Side-chain swaps in a minibinder against a bacterial DUF4411 family protein

The surface this binder covers, on a bacterial DUF4411 family protein, is made of helices and neighbouring loops, where charged and polar side chains mix with small nonpolar patches. The binder has 84 residues and starts out meeting that surface with its second and third helices. All structures and binding effects here are inferred by computation, not observed.

Target sequence: MSGQYCLDANIFITAWNSSYPMKVFPSLWEHLAQYRNNLVLIKPVFDEIDPISSADKKLPKNKKKEKYSLRVWMIDNHFDAKPITDEINAVSLELEKEYETNNNPKGANQNDITLIAHAKVKEKIVVTCEEEQTQKPGKKKNYKIPLICNEQGVEWIKFVTMLDRLGIRI

Starting binder: HRLTIPERVRRLLEEAEPGRAANEVYAYSINFLANNLGNHYDRISRAARDGDLTPEEAAEQYEDFGERTIAEIEEVLAKLKAAQ

In silico complex, binder last:
């Protein structure tokens, strides 16, 4: 079964805050929770999503829900951060050397490279909002996620395609 | 005298440098963790400027992410030193 999807933080953040807010699309979020074992959030991605400070961990749950709504939803639905293993770091290092990524805004960033490395090592599918680069940039440092995935033999799809493959209908 | 979190990270990066050739993957992992902390600091700083965090909340998040990152770097550094 190849239905394992590696998500960037912006997919959940944008969906929660803008595209598919819970108050309008509660069924979408219920279905996503049902498939939590098919959704991969690597640790640096997970850590960027509404992180609860050490001081606020003692707040009553209703106050945490108000201040950290998406994080509390993820905790309540048992989403876990996937660690970056030594094997994934080895692939990430090779990708960094090839694509010369250095937080270049025109190309992939470090988290993008690590996401692709995880998907390559674990044979998973990358989910991205980026558009395919139909004209290949002249320098590899300007390649974005879709082009890097294509060269590395990693499948990539859009969020809506993931929903369709999971059978999620809202 | 307590070192700041950035000073502590810098010292750990200096400690990792002699072992870089011996295990490039562990050295990469240490640099990744340090860069990731910088990304968190930028995010926290923007949230504070935008009014989403008070100065006290920002300081607590800086400390929380900094201490966790230092612990992670120390763990990988021990592996790097053992691999030399």
């Amino acid at each position: 079964m190849s239905g394992q999807y590696c998500l960037d933080a912006n997919i959940f953040i944008t969906a929660w805050n803008s595209s598919y807010p819970m108050k309008v699309f509660p069924s979408l979020w219920e279905h996503l929770a049902q498939y939590r074992n098919n959704l991969v959030l690597i640790k640096p991605v997970f850590d960027e999503i509404d992180p609860i400070s050490s001081a606020d961990k003692k707040l009553p749950k209703n106050k945490k829900k108000e201040k950290y709504s998406l994080r509390v939803w993820m905790i309540d639905n048992h989403f876990d951060a996937k660690p970056i293993t030594d094997e994934i770091n080895a692939v990430s290092l090779e990708l960094e050397k090839e694509y010369e990524t250095n937080n270049n805004p025109k190309g992939a960033n470090q988290n993008d490279i690590t996401l692709i490395a995880h998907a390559k090592v674990k044979e998973k599918i990358v989910v991205t909002c980026e558009e395919e680069q139909t004209q290949k940039p002249g320098k590899k440092k300007n390649y974005k996620i879709p082009l890097i995935c294509n060269e590395q033999g990693v499948e990539w799809i859009k969020f809506v395609t993931m929903l369709d493959r999971l059978g999620i209908r809202i | 005298h307590r070192l700041t979190i950035p000073e502590r990270v810098r010292r750990l990066l200096e400690e990792a440098e002699p072992g870089r050739a011996a295990n490039e993957v562990y050295a990469y992992s240490i640099n990744f963790l340090a860069n990731n902390l910088g990304n968190h600091y930028d995010r926290i700083s923007r949230a504070a400027r935008d009014g989403d965090l008070t100065p006290e909340e920002a300081a607590e998040q800086y400390e929380d992410f900094g201490e966790r990152t230092i612990a992670e770097i120390e763990e990988v550094l021990a592996k790097l030193k053992a691999a030399q």

Each mutant is made from the baseline, the best design so far, and is compared with it. Swaps always refer to the binder.

Q: How is the D64A mutant predicted to bind compared with the baseline?

A: Much more weakly. Asp64, on the binder's third helix, hydrogen bonds to target Ser54. Alanine cannot make that side-chain bond, and the mutant finds no reliable placement on the target.

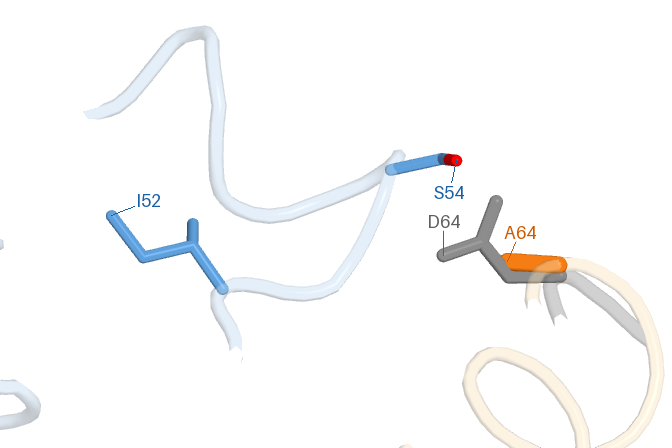
D64A near target Ile52 and Ser54, with the old side chain gray, the new one orange and target residues blue. Each close-up shows one of several predicted models, with close polar atoms joined by dashes; the description keeps to bonds found in a majority of the models.

Q: What is the computed verdict on D64S?

A: Strongly detrimental. Serine can hydrogen bond, yet the complex is again too uncertain to interpret. Since neither alanine nor serine serves, this baseline may depend on aspartate's reach or charge near target Ser54.

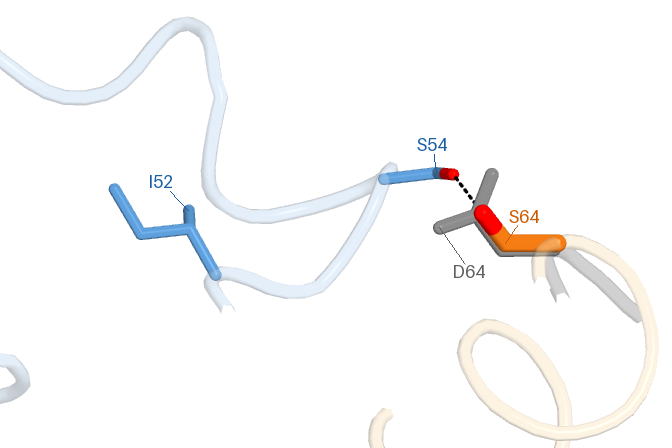
D64S beside target Ile52 and Ser54.

Q: With N36M, is modelled binding tightened or loosened?

A: Greatly loosened, by the look of it. Asn36, on the binder's second helix, only grazes target Pro44, Gln110 and Asn111, and with methionine no dependable arrangement emerges. A longer, nonpolar side chain may suit this partly polar spot poorly, though such light contacts hardly explain so large an effect.

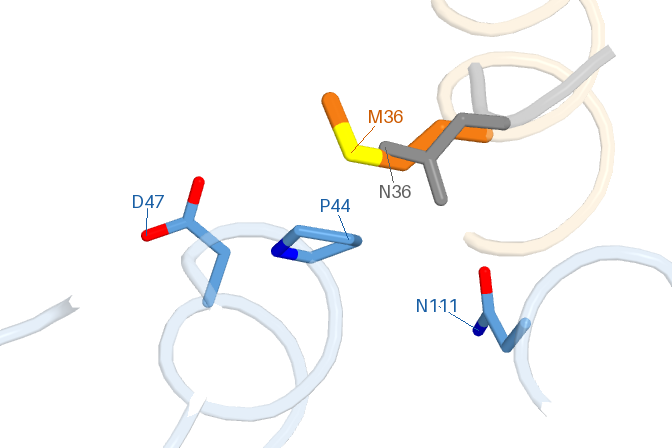
N36M with target Pro44, Asp47 and Asn111.

Q: Is V25S/S29D expected to harm binding?

A: Yes, likely severely. On the binder's second helix, Val25 rests against target Asn89 and Ala90, while Ser29 brushes Asn89. The swaps remove a nonpolar surface and add a negative charge, and the mutant's position becomes unclear. Either could be responsible.

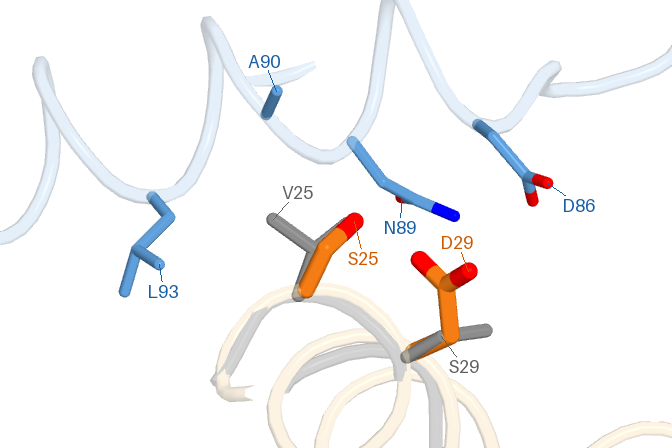
V25S/S29D with target Asp86, Asn89, Ala90 and Leu93.

Q: Does V25Y weaken or strengthen the predicted association?

A: It weakens it sharply. The binder's compact valine fits against target Asn89 and Ala90, whereas tyrosine yields no trustworthy complex. The ring may be too bulky for a place where the helices lie close together.

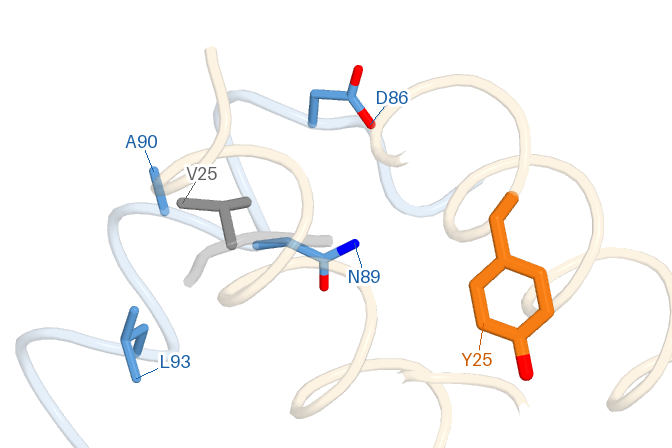
V25Y with target Asp86, Asn89, Ala90 and Leu93.

Q: Is E24K/V25L a predicted gain, a loss, or neutral?

A: A large loss. Glu24, on the binder's second helix, lies against target Leu93 and forms a salt bridge with target Lys97. Lysine turns that attraction into possible repulsion, while leucine enlarges the neighbouring valine. The mutant has no well-defined docking position, and the two effects cannot be separated.

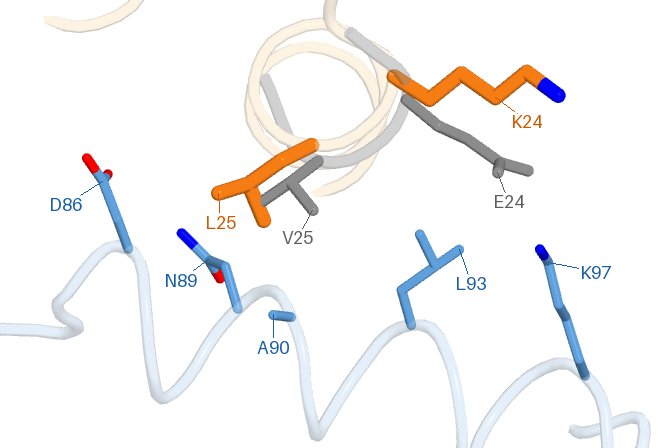
E24K/V25L with target Asp86, Asn89, Ala90, Leu93 and Lys97.

Q: How does the modelled binding of E72S compare with the baseline's?

A: It is far weaker. Glu72, on the binder's third helix, forms a salt bridge with target Lys43. Serine is short and uncharged, and the mutant cannot be placed with assurance, suggesting that this baseline relies on the charge pair.

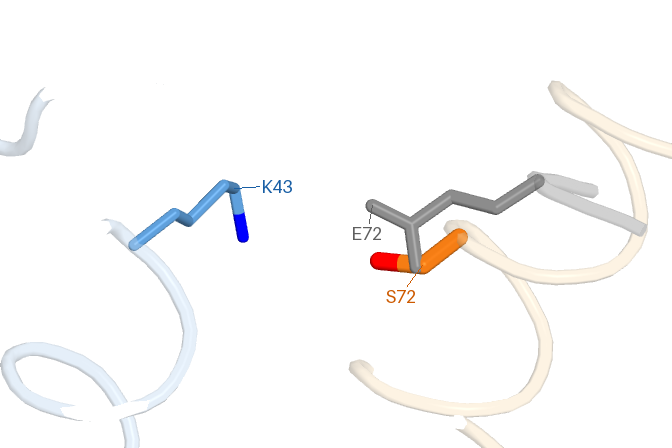
E72S beside target Lys43.

Q: What is the predicted verdict on E24W/F65I?

A: Very detrimental. Tryptophan gives up binder Glu24's salt bridge to target Lys97. On the third helix, isoleucine replaces the ring of binder Phe65, which lies against target Pro51, and aromatic rings often sit well on proline. No convincing complex forms, and either swap could account for that.

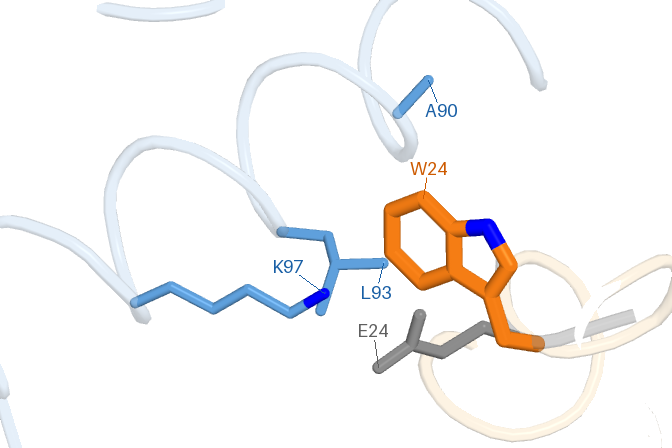
The E24W swap with target Ala90, Leu93 and Lys97.

Q: With P18A/Q61R, is predicted binding tightened or loosened?

A: Tightened, by the look of it. Binder position 18, in the first helix, has no lasting target contact as either proline or alanine. On the third helix, binder Gln61 lay against target Ser53; the longer arginine hydrogen bonds to target Tyr68, despite approaching the likewise positive target Lys67. Binder Arg43 also trades contact with target Pro51 for Glu48. The new bond may help, but so might alanine's preference for helices, and neither swap is tested alone. Both enter the baseline.

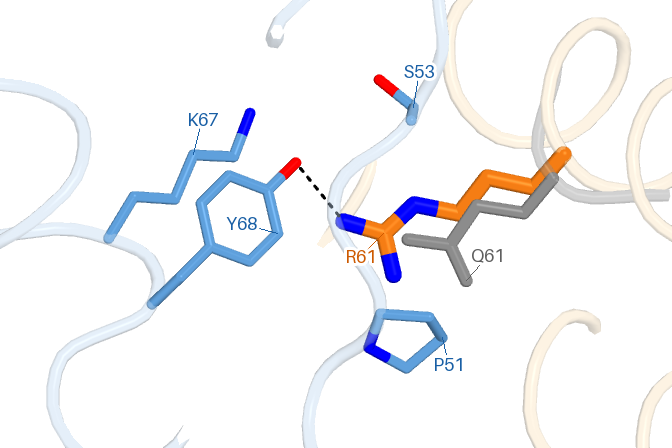
The Q61R swap with target Pro51, Ser53, Lys67 and Tyr68.

Q: Is Y26H likely to harm computed binding?

A: Yes, badly. Tyr26, on the binder's second helix, hydrogen bonded to target Asp86 in the starting design but only skims it in this baseline. With the smaller histidine, the binding position is unresolved. The faint contact does not explain this outcome.

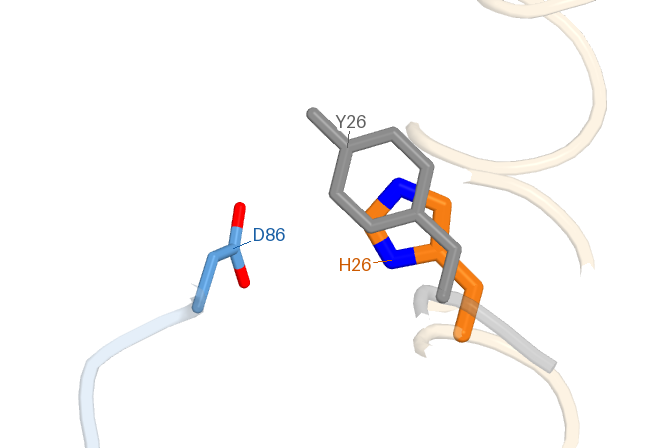
Y26H beside target Asp86.

Q: Does V25L/Y28I weaken or strengthen the modelled association?

A: It weakens it greatly. Tyr28, on the binder's second helix, spreads across target Asn89, Ser92, Leu93 and Glu96. Isoleucine lacks its broad ring and hydroxyl, and leucine may crowd binder Val25's seat on target Asn89 and Ala90. The mutant has no credible placement. V25L has now appeared twice, always with another swap, so its own effect is unknown.

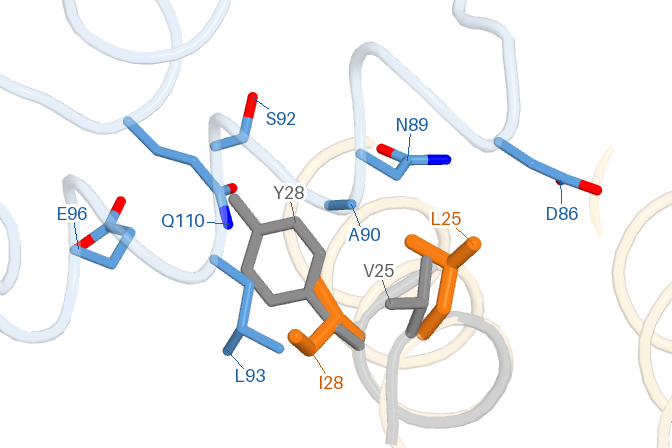
V25L/Y28I with target Asp86, Asn89, Ala90, Ser92, Leu93, Glu96 and Gln110.

Q: Should Y28R be labelled a predicted gain, a loss, or neutral?

A: A loss. The arginine keeps tyrosine's contact with target Ser92 and Leu93, hydrogen bonds to Asn89 and Thr114, and forms a salt bridge with Glu96. Binder Asn35 also gains a hydrogen bond to target Gln110. These additions do not pay off, perhaps because a rigid ring covers this patch better than a flexible, charged chain that must shed water.

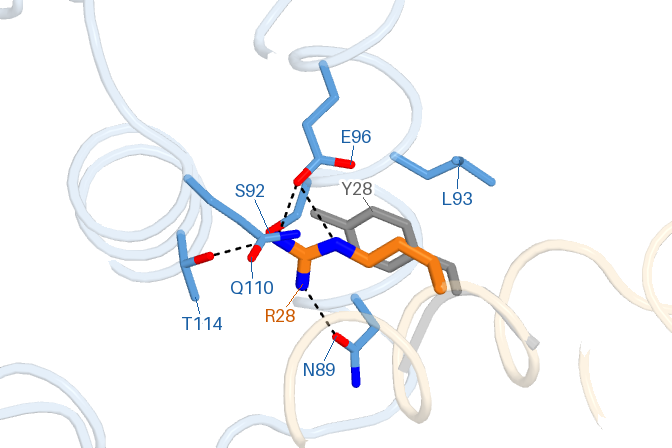
Y28R with target Asn89, Ser92, Leu93, Glu96, Gln110 and Thr114.

Q: How is the E57Y mutant expected to bind relative to the baseline?

A: More tightly. Glu57, on the binder's third helix, formed a salt bridge with target Lys67 but sat near the negative target Asp56. Tyrosine instead lies against Asp56 and hydrogen bonds to it, plausibly replacing repulsion with a useful contact. The binder also shifts: its loop residue Asp52 now touches and hydrogen bonds to target Tyr68, while its Asp64 loses the bond to the backbone of target Ser54 and its Glu72 loses the salt bridge to target Lys43. E57Y joins the baseline.

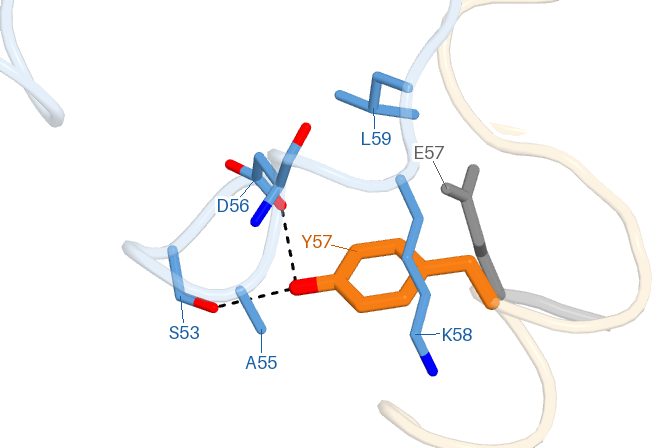
E57Y with target Ser53, Ala55, Asp56, Lys58 and Leu59.

Q: What is the modelled verdict on E60S?

A: Strongly detrimental. Glu60, on the binder's third helix, forms a salt bridge with target Lys58, whereas serine merely brushes target Ser53, Ser54 and Ala55. The binder moves, and its Asp52 loses hold of target Lys67 and Tyr68. New contacts from binder Asn35, Arg43 and Tyr57, to target Gln110, Glu48 and Tyr68 respectively, do not compensate. The lost charge pair probably helps set the binder's position.

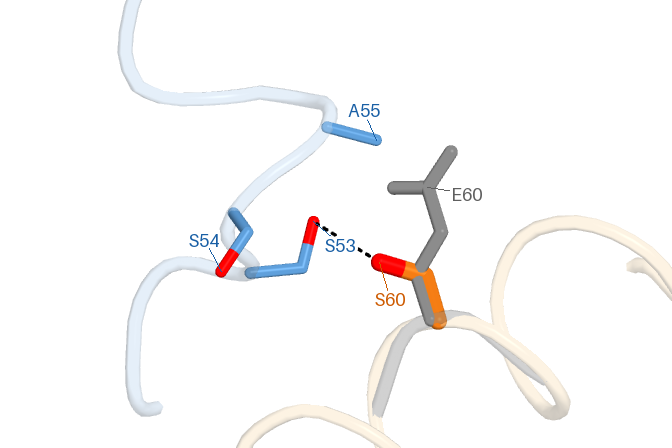
E60S with target Ser53, Ser54 and Ala55.

Q: With E72D, is computed binding tightened or loosened?

A: Seemingly neither. In this baseline binder Glu72 scarcely reaches target Lys43, and the same holds for the shorter aspartate. Unlike the earlier serine, this swap keeps the charge and has no salt bridge to break, either of which may explain the tolerance. The baseline keeps Glu72.

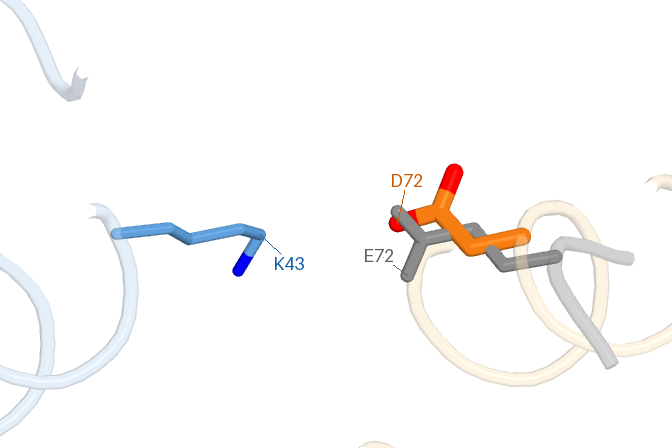
E72D beside target Lys43.

Q: Is R43N predicted to be harmful to binding?

A: Yes, likely harmful. Arg43, on the binder's second helix, lies along target Glu48 and Pro51, while asparagine only grazes Glu48. Binder Asp52 also loses its contact and hydrogen bond with target Tyr68, and binder Tyr57 no longer rests on target Asp56. Arginine's length and charge appear to suit this acidic stretch and may steady neighbouring contacts.

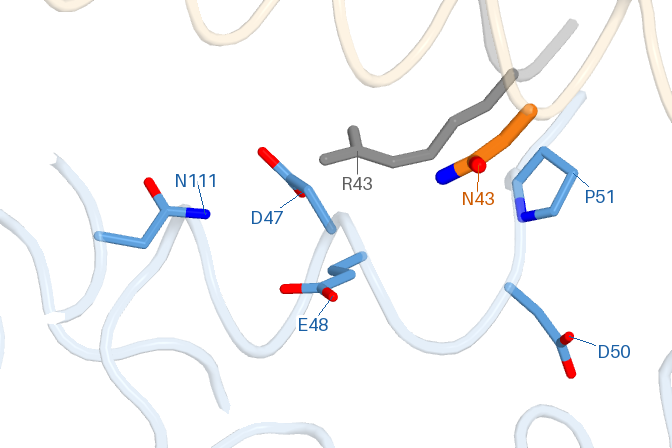
R43N with target Asp47, Glu48, Asp50, Pro51 and Asn111.

Q: Does F32Y weaken or strengthen the computed association?

A: It strengthens it. Phe32, on the binder's second helix, sits against target Pro44, Gln110 and Thr114. Tyrosine keeps those contacts, also touches target Ile84, and hydrogen bonds to target Asn111 and Thr114. Binder Tyr28 gains a hydrogen bond to target Ser92 as well. The added hydroxyl seems to satisfy polar groups around a site that already suits a ring. F32Y is carried forward.

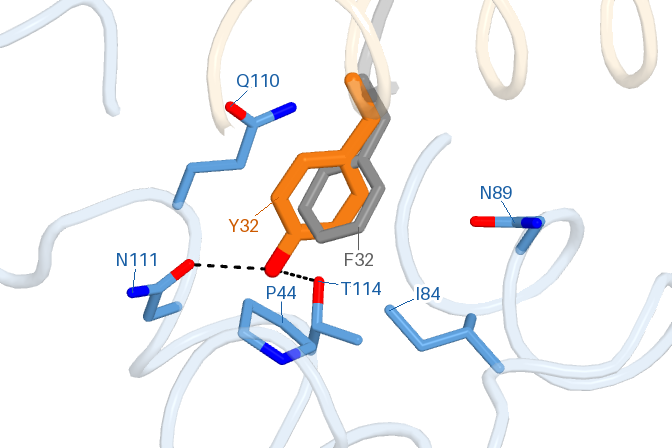
F32Y with target Pro44, Ile84, Asn89, Gln110, Asn111 and Thr114.

Q: Does R43Y count as a predicted gain, a loss, or neutral?

A: A large loss. Binder Arg43 here hydrogen bonds to the backbone of target Asp47 and lies along Glu48 and Pro51, whereas tyrosine makes no sustained target contact. Binder Tyr28 loses its bond to target Ser92, binder Asn36 leaves target Pro44, and binder Glu60 nears the negative target Asp56. Together with R43N, this suggests that the site wants a long, flexible, positive side chain, and that bulk alone does not serve.

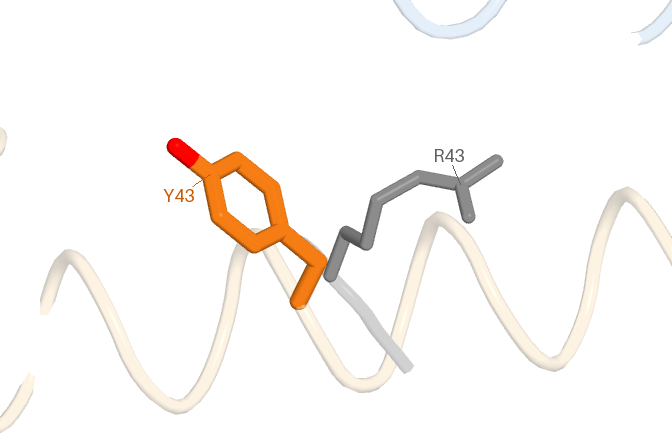
R43Y, with no target residue close enough to be drawn.

The best design overall carries P18A/F32Y/E57Y/Q61R. Its modelled interface is well defined, and it is predicted to bind far better than the starting design.

Final binder: HRLTIPERVRRLLEEAEAGRAANEVYAYSINYLANNLGNHYDRISRAARDGDLTPEYAAERYEDFGERTIAEIEEVLAKLKAAQ

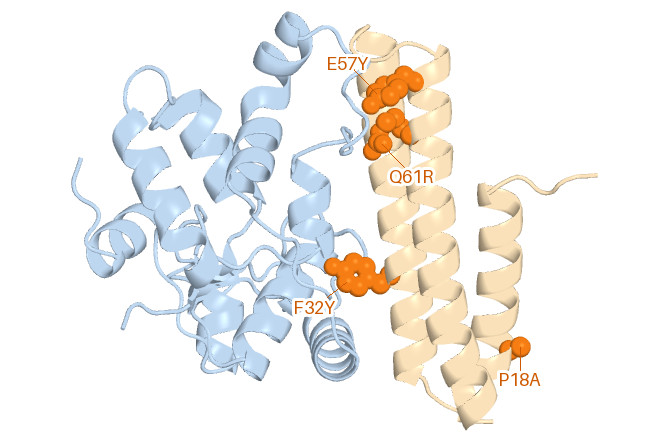
The whole final complex, with the target pale blue, the binder pale orange and the side chains that differ from the start as orange spheres.

The predictions favor a second helix that offers the target rings able to hydrogen bond. Binder Tyr32 fits among target Pro44, Ile84, Gln110, Asn111 and Thr114, and binder Tyr28 covers target Asn89, Ser92, Leu93 and Glu96. Nearby, they favor keeping the binder's compact Val25 against target Asn89 and Ala90, and its acidic Glu24 by target Lys97, although Glu24 is changed only alongside other swaps. Farther along, the binder's small polar Asn36 and long positive Arg43 suit the stretch from target Pro44 to Pro51. Binder Tyr26 is also best kept, for reasons its contacts leave unclear.

Around the target's loop, the predictions favor binder Tyr57 against target Asp56, Lys58 and Leu59, with an acid at binder position 60 to pair with Lys58. The final model adds charge pairs that no swap tests, from binder Asp50 and Asp52 to target Lys67, from Asp52 to target Lys63, and from binder Lys79 to target Asp86. Binder Asp64 and Glu72 matter at the start, though their bonds disappear once the binder shifts.

What the predictions disfavor is a bulky ring at binder position 25, methionine at 36, arginine at 28, asparagine or tyrosine at 43, an acid at 57 facing target Asp56, and trimming an acid to serine while it is paired with a target lysine.